# Reviewing a helical minibinder for a Lentisphaerota acyltransferase

Target, a lysophospholipid acyltransferase family protein (possibly one domain of it): MPKRRRKIFTLKNKRRLPAWLAYPLSWLGHLLFLSYRLKLEPEAEAALANAEQAPIFACWHNRIIFGAAALPSRQRRRLALLISRSRDGEYIATLARLFKFQVVRGSSSRGGAPALLALKRALDEDVSPLIAVDGPRGPRYSVHSGAASLARLSSRPIVPLCFSFSRYIELKSWDAMRIPLPFARIRVSAAAALYVDKDCPPDHVQAALAQELNRLCN

Starting binder, 90 residues: MSDEEEYKEALEELKEFAKELAEENGNSEEIESYFEQLIEILEKAMEDGDGFSAENLAKYAELLYKLGKFMTPEQYERFFEILFALKLLR

Folding the sequences together gives this model.
């Protein structure tokens, strides 16, 4: 039992942070997450709790990390994240597993069929993919086809999710990543499920999803 | 094993750590009192579902500082791992 917990901050290779830096940063992160005030709106709570037919969750890239990490563990355990097979992706996957997310390794941009099939298998086991629809390379707020393709393949609906931060700093990055300030309220909202039949043109689904995400978040 | 069972085991590990630390410091009632306060704050936050208030977070941080003074570097690392695991199982 204790052995698994002892590896929370140890990476596989020799690129660990120095102890004098790692300990203060770890404590800061710990205290920061203790300070956040999560509020699940009724629609989001219902969608996240749906054990009988897990949906596909779609959100913007700039809110997903801190938003998803702030969810209770019972919900994180039922979410699947798609993480690249790169070296940097390996570190991110290790961290995601420590946070009790399900992890699917794969590339969304090239040779995406194996990743799509793996996400469908997660849905078959009632684990919901949480997809940043404008990632991994943007452009910001531009919905890619991955969520629509998965919905068509799996016959599962897409539920747009928004993680809203009452106070945050915004990074200078392609996605304008948001980091909630200490004591920020993190509100989780959802729009109505989007159903995709097999004959629906992909661009119609992407446009509808963009409209809902912009209404929820922007 | 369920999250609740894992949480209870991690909490028992924290209690064992507390007992060992107090024994190493002359069966210190001060150390045991600090751990009791720490555990109370952790369990209150779990029951409420809200994040820590600024007051509770400040008290928690103060207890961490006070307890850290009694620890070797190895004990301090173990202490942090237990606390972080408790947070992740919430």
């Amino acid at each position: 039992m204790p052995k698994r917990r002892r590896k929370i901050f140890t990476l596989k290779n020799k690129r660990r942070l120095p102890a004098w830096l790692a300990y203060p940063l770890s404590w800061l992160g710990h205290l920061l997450f203790l300070s956040y005030r999560l509020k699940l709106e009724p629609e989001a709570e219902a969608a996240l709790a749906n054990a009988e037919q897990a949906p596909i969750f779609a959100c913007w890239h700039n809110r997903i990390i801190f938003g998803a990490a702030a969810l209770p563990s019972r919900q994180r355990r039922r979410l699947a994240l798609l993480i690249s097979r790169s070296r940097d992706g390996e570190y991110i996957a290790t961290l995601a597993r420590l946070f009790k997310f399900q992890v699917v390794r794969g590339s969304s941009s090239r040779g995406g069929a194996p990743a799509l099939l793996a996400l469908k298998r997660a849905l078959d086991e009632d684990v919901s993919p949480l997809i940043a629809v404008d990632g991994p390379r943007g452009p910001r707020y531009s919905v890619h086809s991955g969520a629509a393709s998965l919905a068509r393949l799996s016959s599962r609906p897409i539920v747009p999710l928004c993680f809203s931060f009452s106070r945050y700093i915004e990074l200078k990055s392609w996605d304008a990543m948001r980091i909630p300030l200490p004591f920020a309220r993190i509100r989780v909202s959802a729009a109505a499920a989007l159903y995709v039949d097999k004959d629906c043109p992909p661009d119609h689904v992407q446009a509808a999803l963009a409209q809902e995400l912009n209404r929820l978040c922007n | 094993m369920s999250d609740e069972e894992e949480y209870k085991e991690a909490l028992e590990e924290l209690k064992e750590f507390a007992k060992e630390l107090a024994e190493e410091n002359g069966n210190s009632e001060e150390i045991e009192s600090y751990f009791e306060q720490l555990i109370e704050i952790l369990e209150k936050a779990m029951e409420d579902g809200d994040g820590f208030s600024a007051e509770n977070l400040a008290k928690y941080a103060e207890l961490l500082y006070k307890l850290g003074k009694f620890m070797t570097p190895e004990q301090y690392e173990r202490f942090f791992e237990i606390l972080f695991a408790l947070k992740l199982l919430r």

The site centered on the target's helical stretch from Y23 to S35, rich in aromatic and aliphatic side chains. Around it lay the target's L98, F99 and F183, and a basic patch containing R74, R76 and R77. The starting binder laid helices 3 and 4 against the hydrophobic surface, while its helix 1 reached the basic patch.

All structures and binding effects described here were computed, not measured. Each variant was built on, and compared with, the best design up to that point, called the reference.

## 1. A54V/E81S

A54V/E81S decreased predicted affinity. In the reference, the binder's A54 on helix 3 rested against target F183, and its E81 on helix 4 against target R6. The variant could not be placed reliably on the target. Valine may have crowded F183, or serine fallen short of R6, but the two effects were not separable.

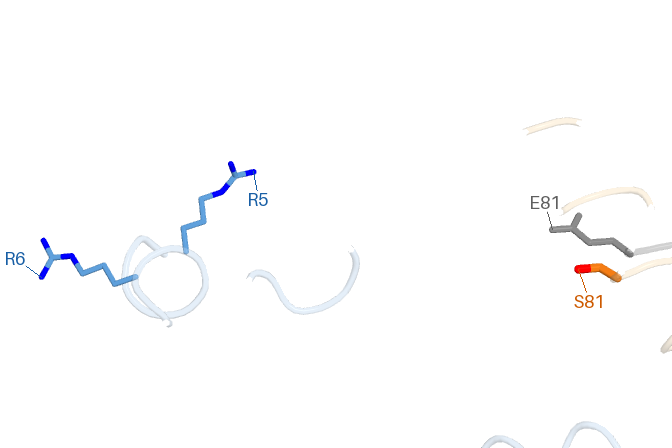
E81S near target R5 and R6, with the old side chain gray, the new one orange and target residues blue. Here and below, any dashes link polar atoms that lie close in one sampled model; some don't hold up in repeat predictions, and the text doesn't count them.

## 2. E9A/Y60H/L88M

Predicted affinity fell with E9A/Y60H/L88M, and the binding mode became uncertain. The binder's E9 had only grazed the target, whereas its Y60 had hydrogen-bonded to target H30 and covered L31 and L34. Binder L88 had met target L98 and F99. Those two positions were the likelier causes, particularly since histidine offers less hydrophobic surface than tyrosine.

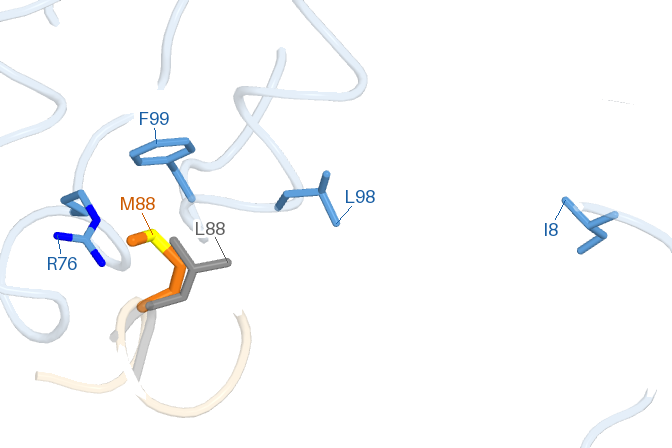
L88M with target I8, R76, L98 and F99.

## 3. F80M

F80M alone lowered predicted affinity. The binder's F80, on helix 4, had sat among target F9, S26, W27 and H30, and with methionine no dependable complex emerged. In this setting, the rigid ring may have been needed to seat the helix.

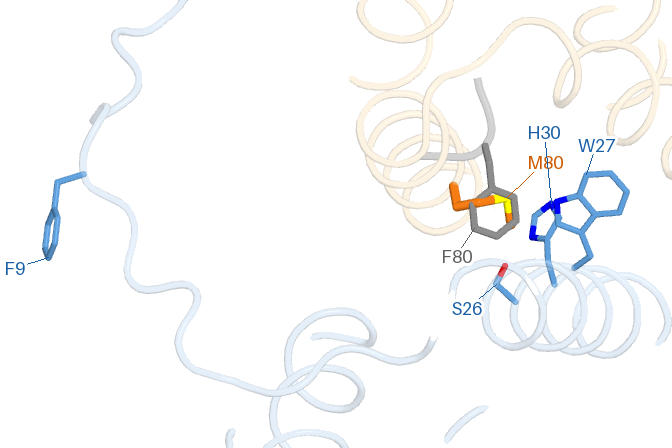
F80M with target F9, S26, W27 and H30.

## 4. F80I

F80I also brought a decrease in predicted affinity and left the pose unresolved. Isoleucine is hydrophobic but short and branched, and probably could not span the same target residues. Hydrophobicity alone did not appear to replace F80 in the starting design.

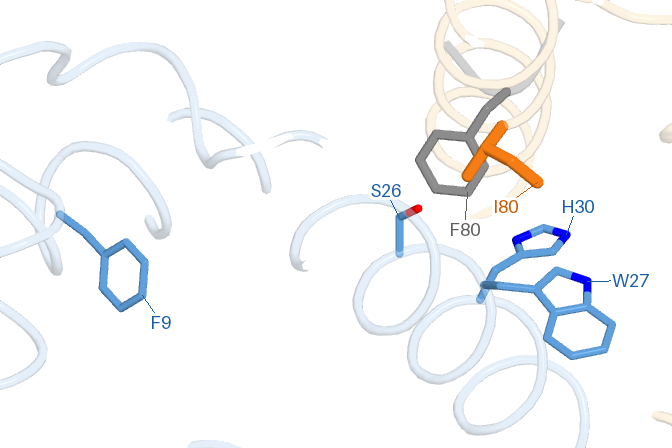
F80I with target F9, S26, W27 and H30.

## 5. F84H

With F84H, predicted affinity dropped. The binder's F84, one turn further along helix 4, had contacted target I8, F9 and H30. Histidine gave no trustworthy pose, suggesting that a smaller, more polar ring suited this largely nonpolar spot poorly.

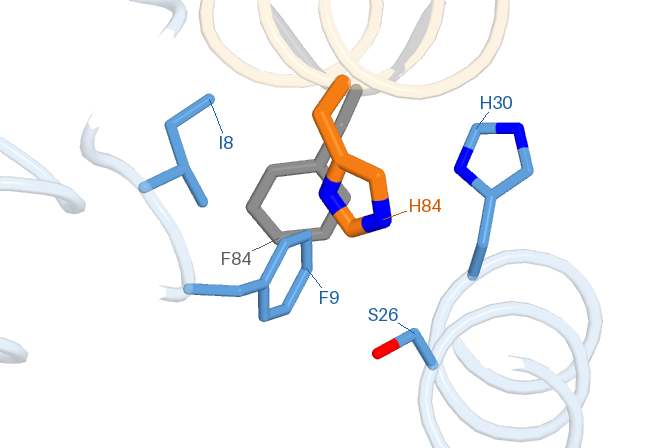
F84H, with the variant laid onto the earlier design's pose, near target I8, F9, S26 and H30.

## 6. L57F/K87L

The pair L57F/K87L decreased predicted affinity, again without a settled binding mode. Binder L57 had nestled among target L31, L34 and F183, while binder K87 lay along target F33 and L34. A bulkier ring might have disturbed the first fit. Leucine might have lacked the reach of lysine, whose long carbon chain can cover hydrophobic surface.

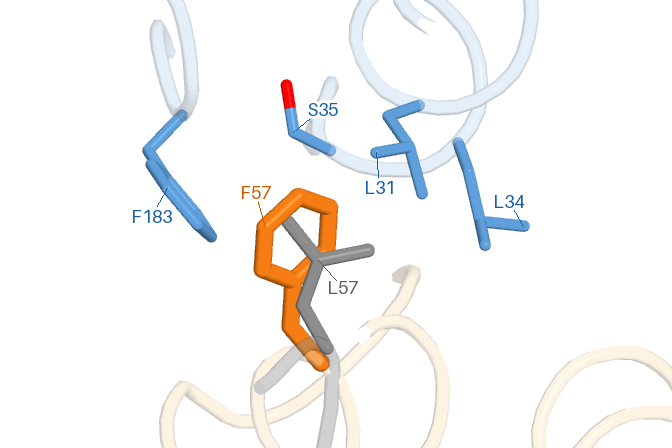
L57F with target L31, L34, S35 and F183.

## 7. L64R

Predicted affinity went down with L64R. The binder's L64, on helix 3, had leaned on target W27, and the arginine variant found no convincing position. Although arginine can stack on tryptophan, a long, charged side chain seemed a poor match here.

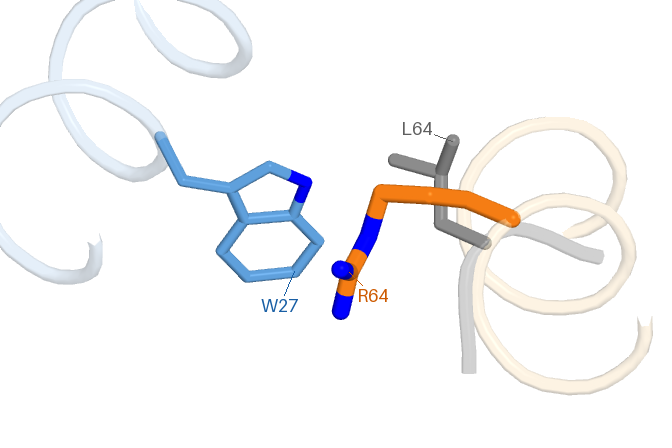
L64R beside target W27.

## 8. E13F/L83A/L88F

E13F/L83A/L88F reduced predicted affinity and left the complex ill-defined. Binder E13 had made no lasting target contact. Alanine at 83 shortened a side chain that had touched target W27, and phenylalanine at 88 added bulk near target L98 and F99. Either could have been responsible.

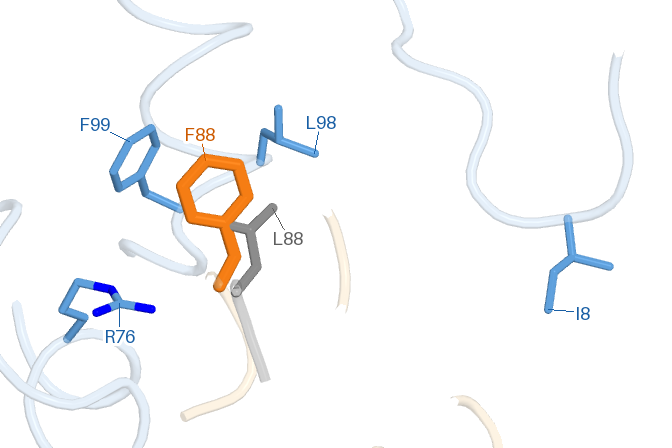
L88F with target I8, R76, L98 and F99.

## 9. F84W

F84W increased predicted affinity and became the reference. Where phenylalanine had touched target I8, F9 and H30, tryptophan lay over G29 and H30 and hydrogen-bonded to S26. Glycine leaves room on a helix surface, which the larger ring plausibly filled while its NH supplied a donor. Together with F84H, this suggested that ring size mattered as well as hydrogen bonding.

The surroundings shifted too. Binder A61 gained contact with target L31, and binder Y76 with target Y23. Binder F80, L83 and L88 lost touch with target H30, W27 and L98, respectively.

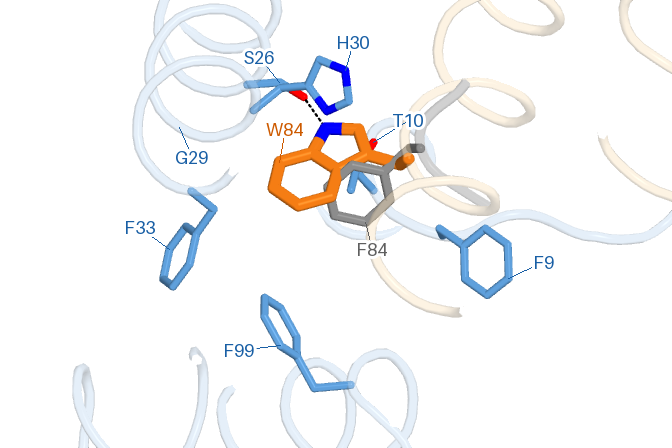
F84W among target S26, G29, H30, F33 and F99.

## 10. E6Q/E13M/L64K

Predicted affinity decreased sharply with E6Q/E13M/L64K. Neutralizing binder E6 removed its salt bridge to target R77, and M13 lost a faint contact with target R5. Binder K64 still touched target W27, but binder Y76 left target Y23. The broken salt bridge was a plausible cause, as was a long cation at 64, echoing L64R. Neither was isolated.

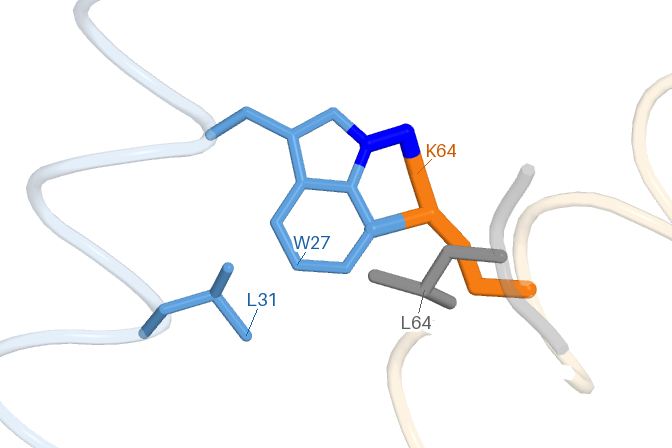
L64K with target W27 and L31.

## 11. E13K/E77Q/R90M

E13K/E77Q/R90M left predicted affinity essentially unchanged, so the reference stayed. Binder K13 made no persistent contact, and binder Q77 merely brushed target Y23. At the binder's C-terminus, M90 formed a backbone-to-backbone hydrogen bond with target S73, which brought no evident net benefit.

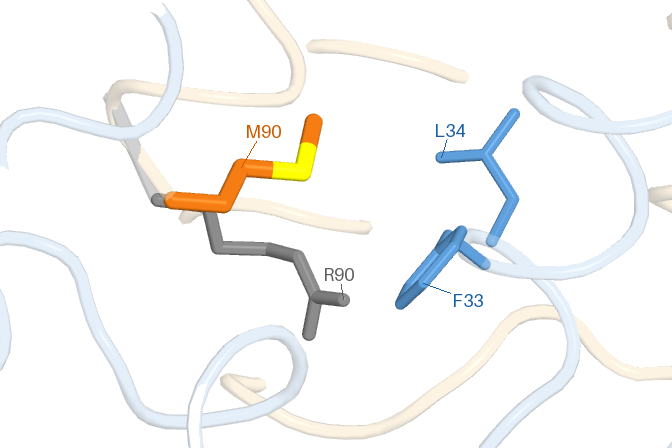
R90M with target F33 and L34.

## 12. F52L/F80M

F52L/F80M produced a large increase in predicted affinity and was carried forward alongside W84. In the binder's loop, L52 kept both the backbone hydrogen bond and the side-chain contact with target L34. Binder M80 met target H30, where F80 had touched W27. Binder L83 also gained H30, while binder L57 lost target L34.

F80M had been unfavorable in the starting design. A flexible methionine may have fitted better once W84 had rearranged the neighborhood, or F52L may have supplied the gain. The contacts did not settle this.

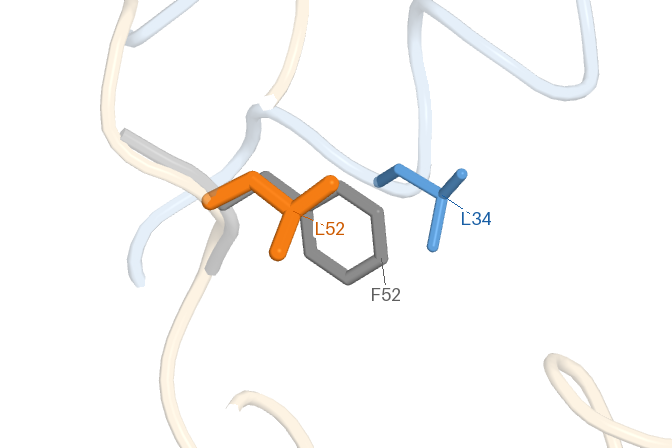
F52L beside target L34.

## 13. L57F

On its own, L57F decreased predicted affinity. The ring kept leucine's contacts with target L31 and F183 and added S35. Elsewhere, binder D3 lost its hydrogen bond to the target R74 backbone, and binder D50 lost target R37. The extra bulk may have nudged the binder out of position, consistent with variant 6.

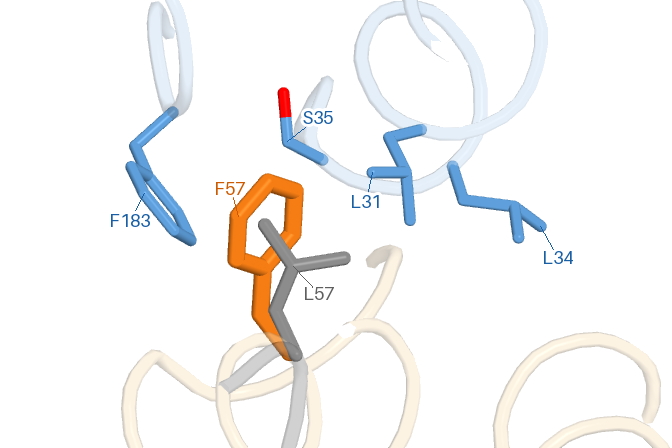
L57F with target L31, L34, S35 and F183.

## 14. R90M

R90M alone made no appreciable difference to predicted affinity and was not kept. Both arginine and methionine bonded to target S73 through the backbone, which probably explained why the side chain mattered little. A new hydrogen bond from binder E81 to target T10 did not shift the outcome.

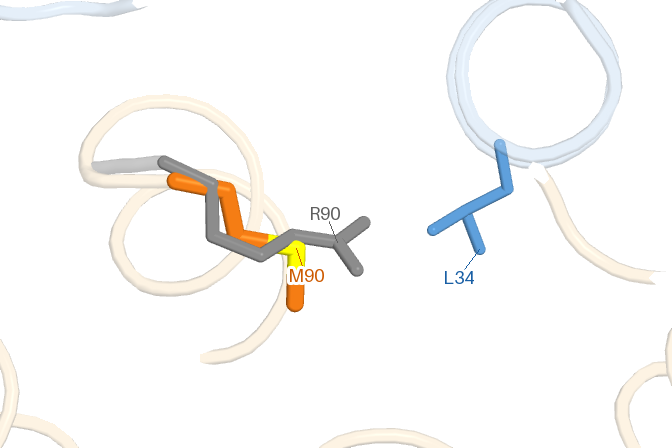
R90M with target L34.

## 15. D3I/L64T/R90M

Predicted affinity rose with D3I/L64T/R90M, which became the reference. Binder I3 gave up aspartate's hydrogen bonds to target S73 and R74 and its salt bridge to R77, instead lying against all three. Arginine's carbon chain can offer such a nonpolar surface. Binder T64 replaced leucine's hydrophobic contact with a hydrogen bond to target W27, while M90 only skimmed target P72 and S73. Since R90M alone had been neutral, D3I, L64T or both probably accounted for the gain.

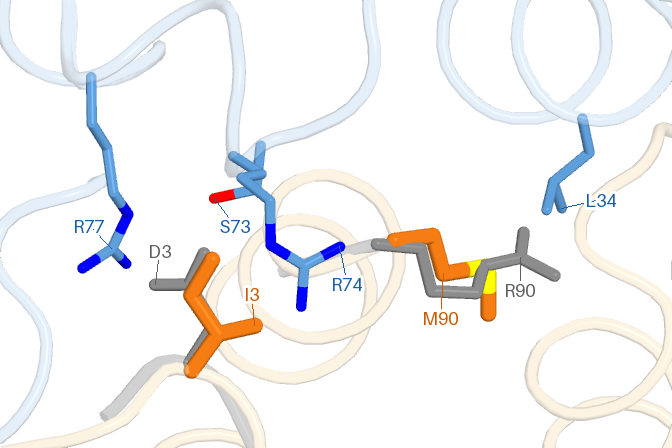
D3I and R90M with target L34, S73, R74 and R77.

## The resulting design

Variant 15 was the best overall, carrying D3I/F52L/L64T/F80M/F84W/R90M. Its interface was modelled with confidence, and its predicted affinity was far above that of the start.

Final binder: MSIEEEYKEALEELKEFAKELAEENGNSEEIESYFEQLIEILEKAMEDGDGLSAENLAKYAELTYKLGKFMTPEQYERFMEILWALKLLM

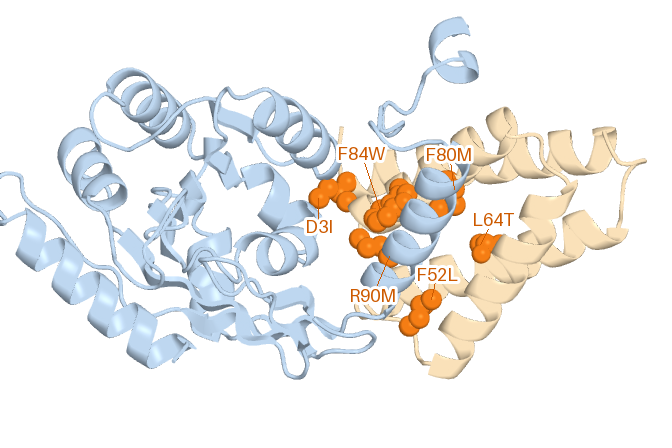
The final complex, with the target pale blue, the binder pale orange and side chains that differ from the start as orange spheres.

## What this target wants

The predictions favored hydrophobic coverage of the target's Y23–L34 helix, supported by well-placed hydrogen bonds. The clearest preference was tryptophan at binder position 84, bonding to target S26 and covering G29, H30, F33 and F99. Leucine was preferred to phenylalanine at 57, against target L31 and F183. L52 and M80 were favored as a pair in the presence of W84, with the binder's 51–52 backbone bonding to target L34, Y36 and R37.

The best design also kept Y60 at target H30, K87 along target F33 and L34, and L88 at target F99, although none was tested alone. At the basic patch, it combined an acidic E6 facing target R77 with a nonpolar I3. Its small, polar T64 paired with target W27.

The predictions argued against histidine at binder position 84, extra bulk at 57, long cations at 64 and replacing F80 alone in the starting design. More tentatively, they discouraged neutralizing E6. Arginine and methionine served about equally at 90.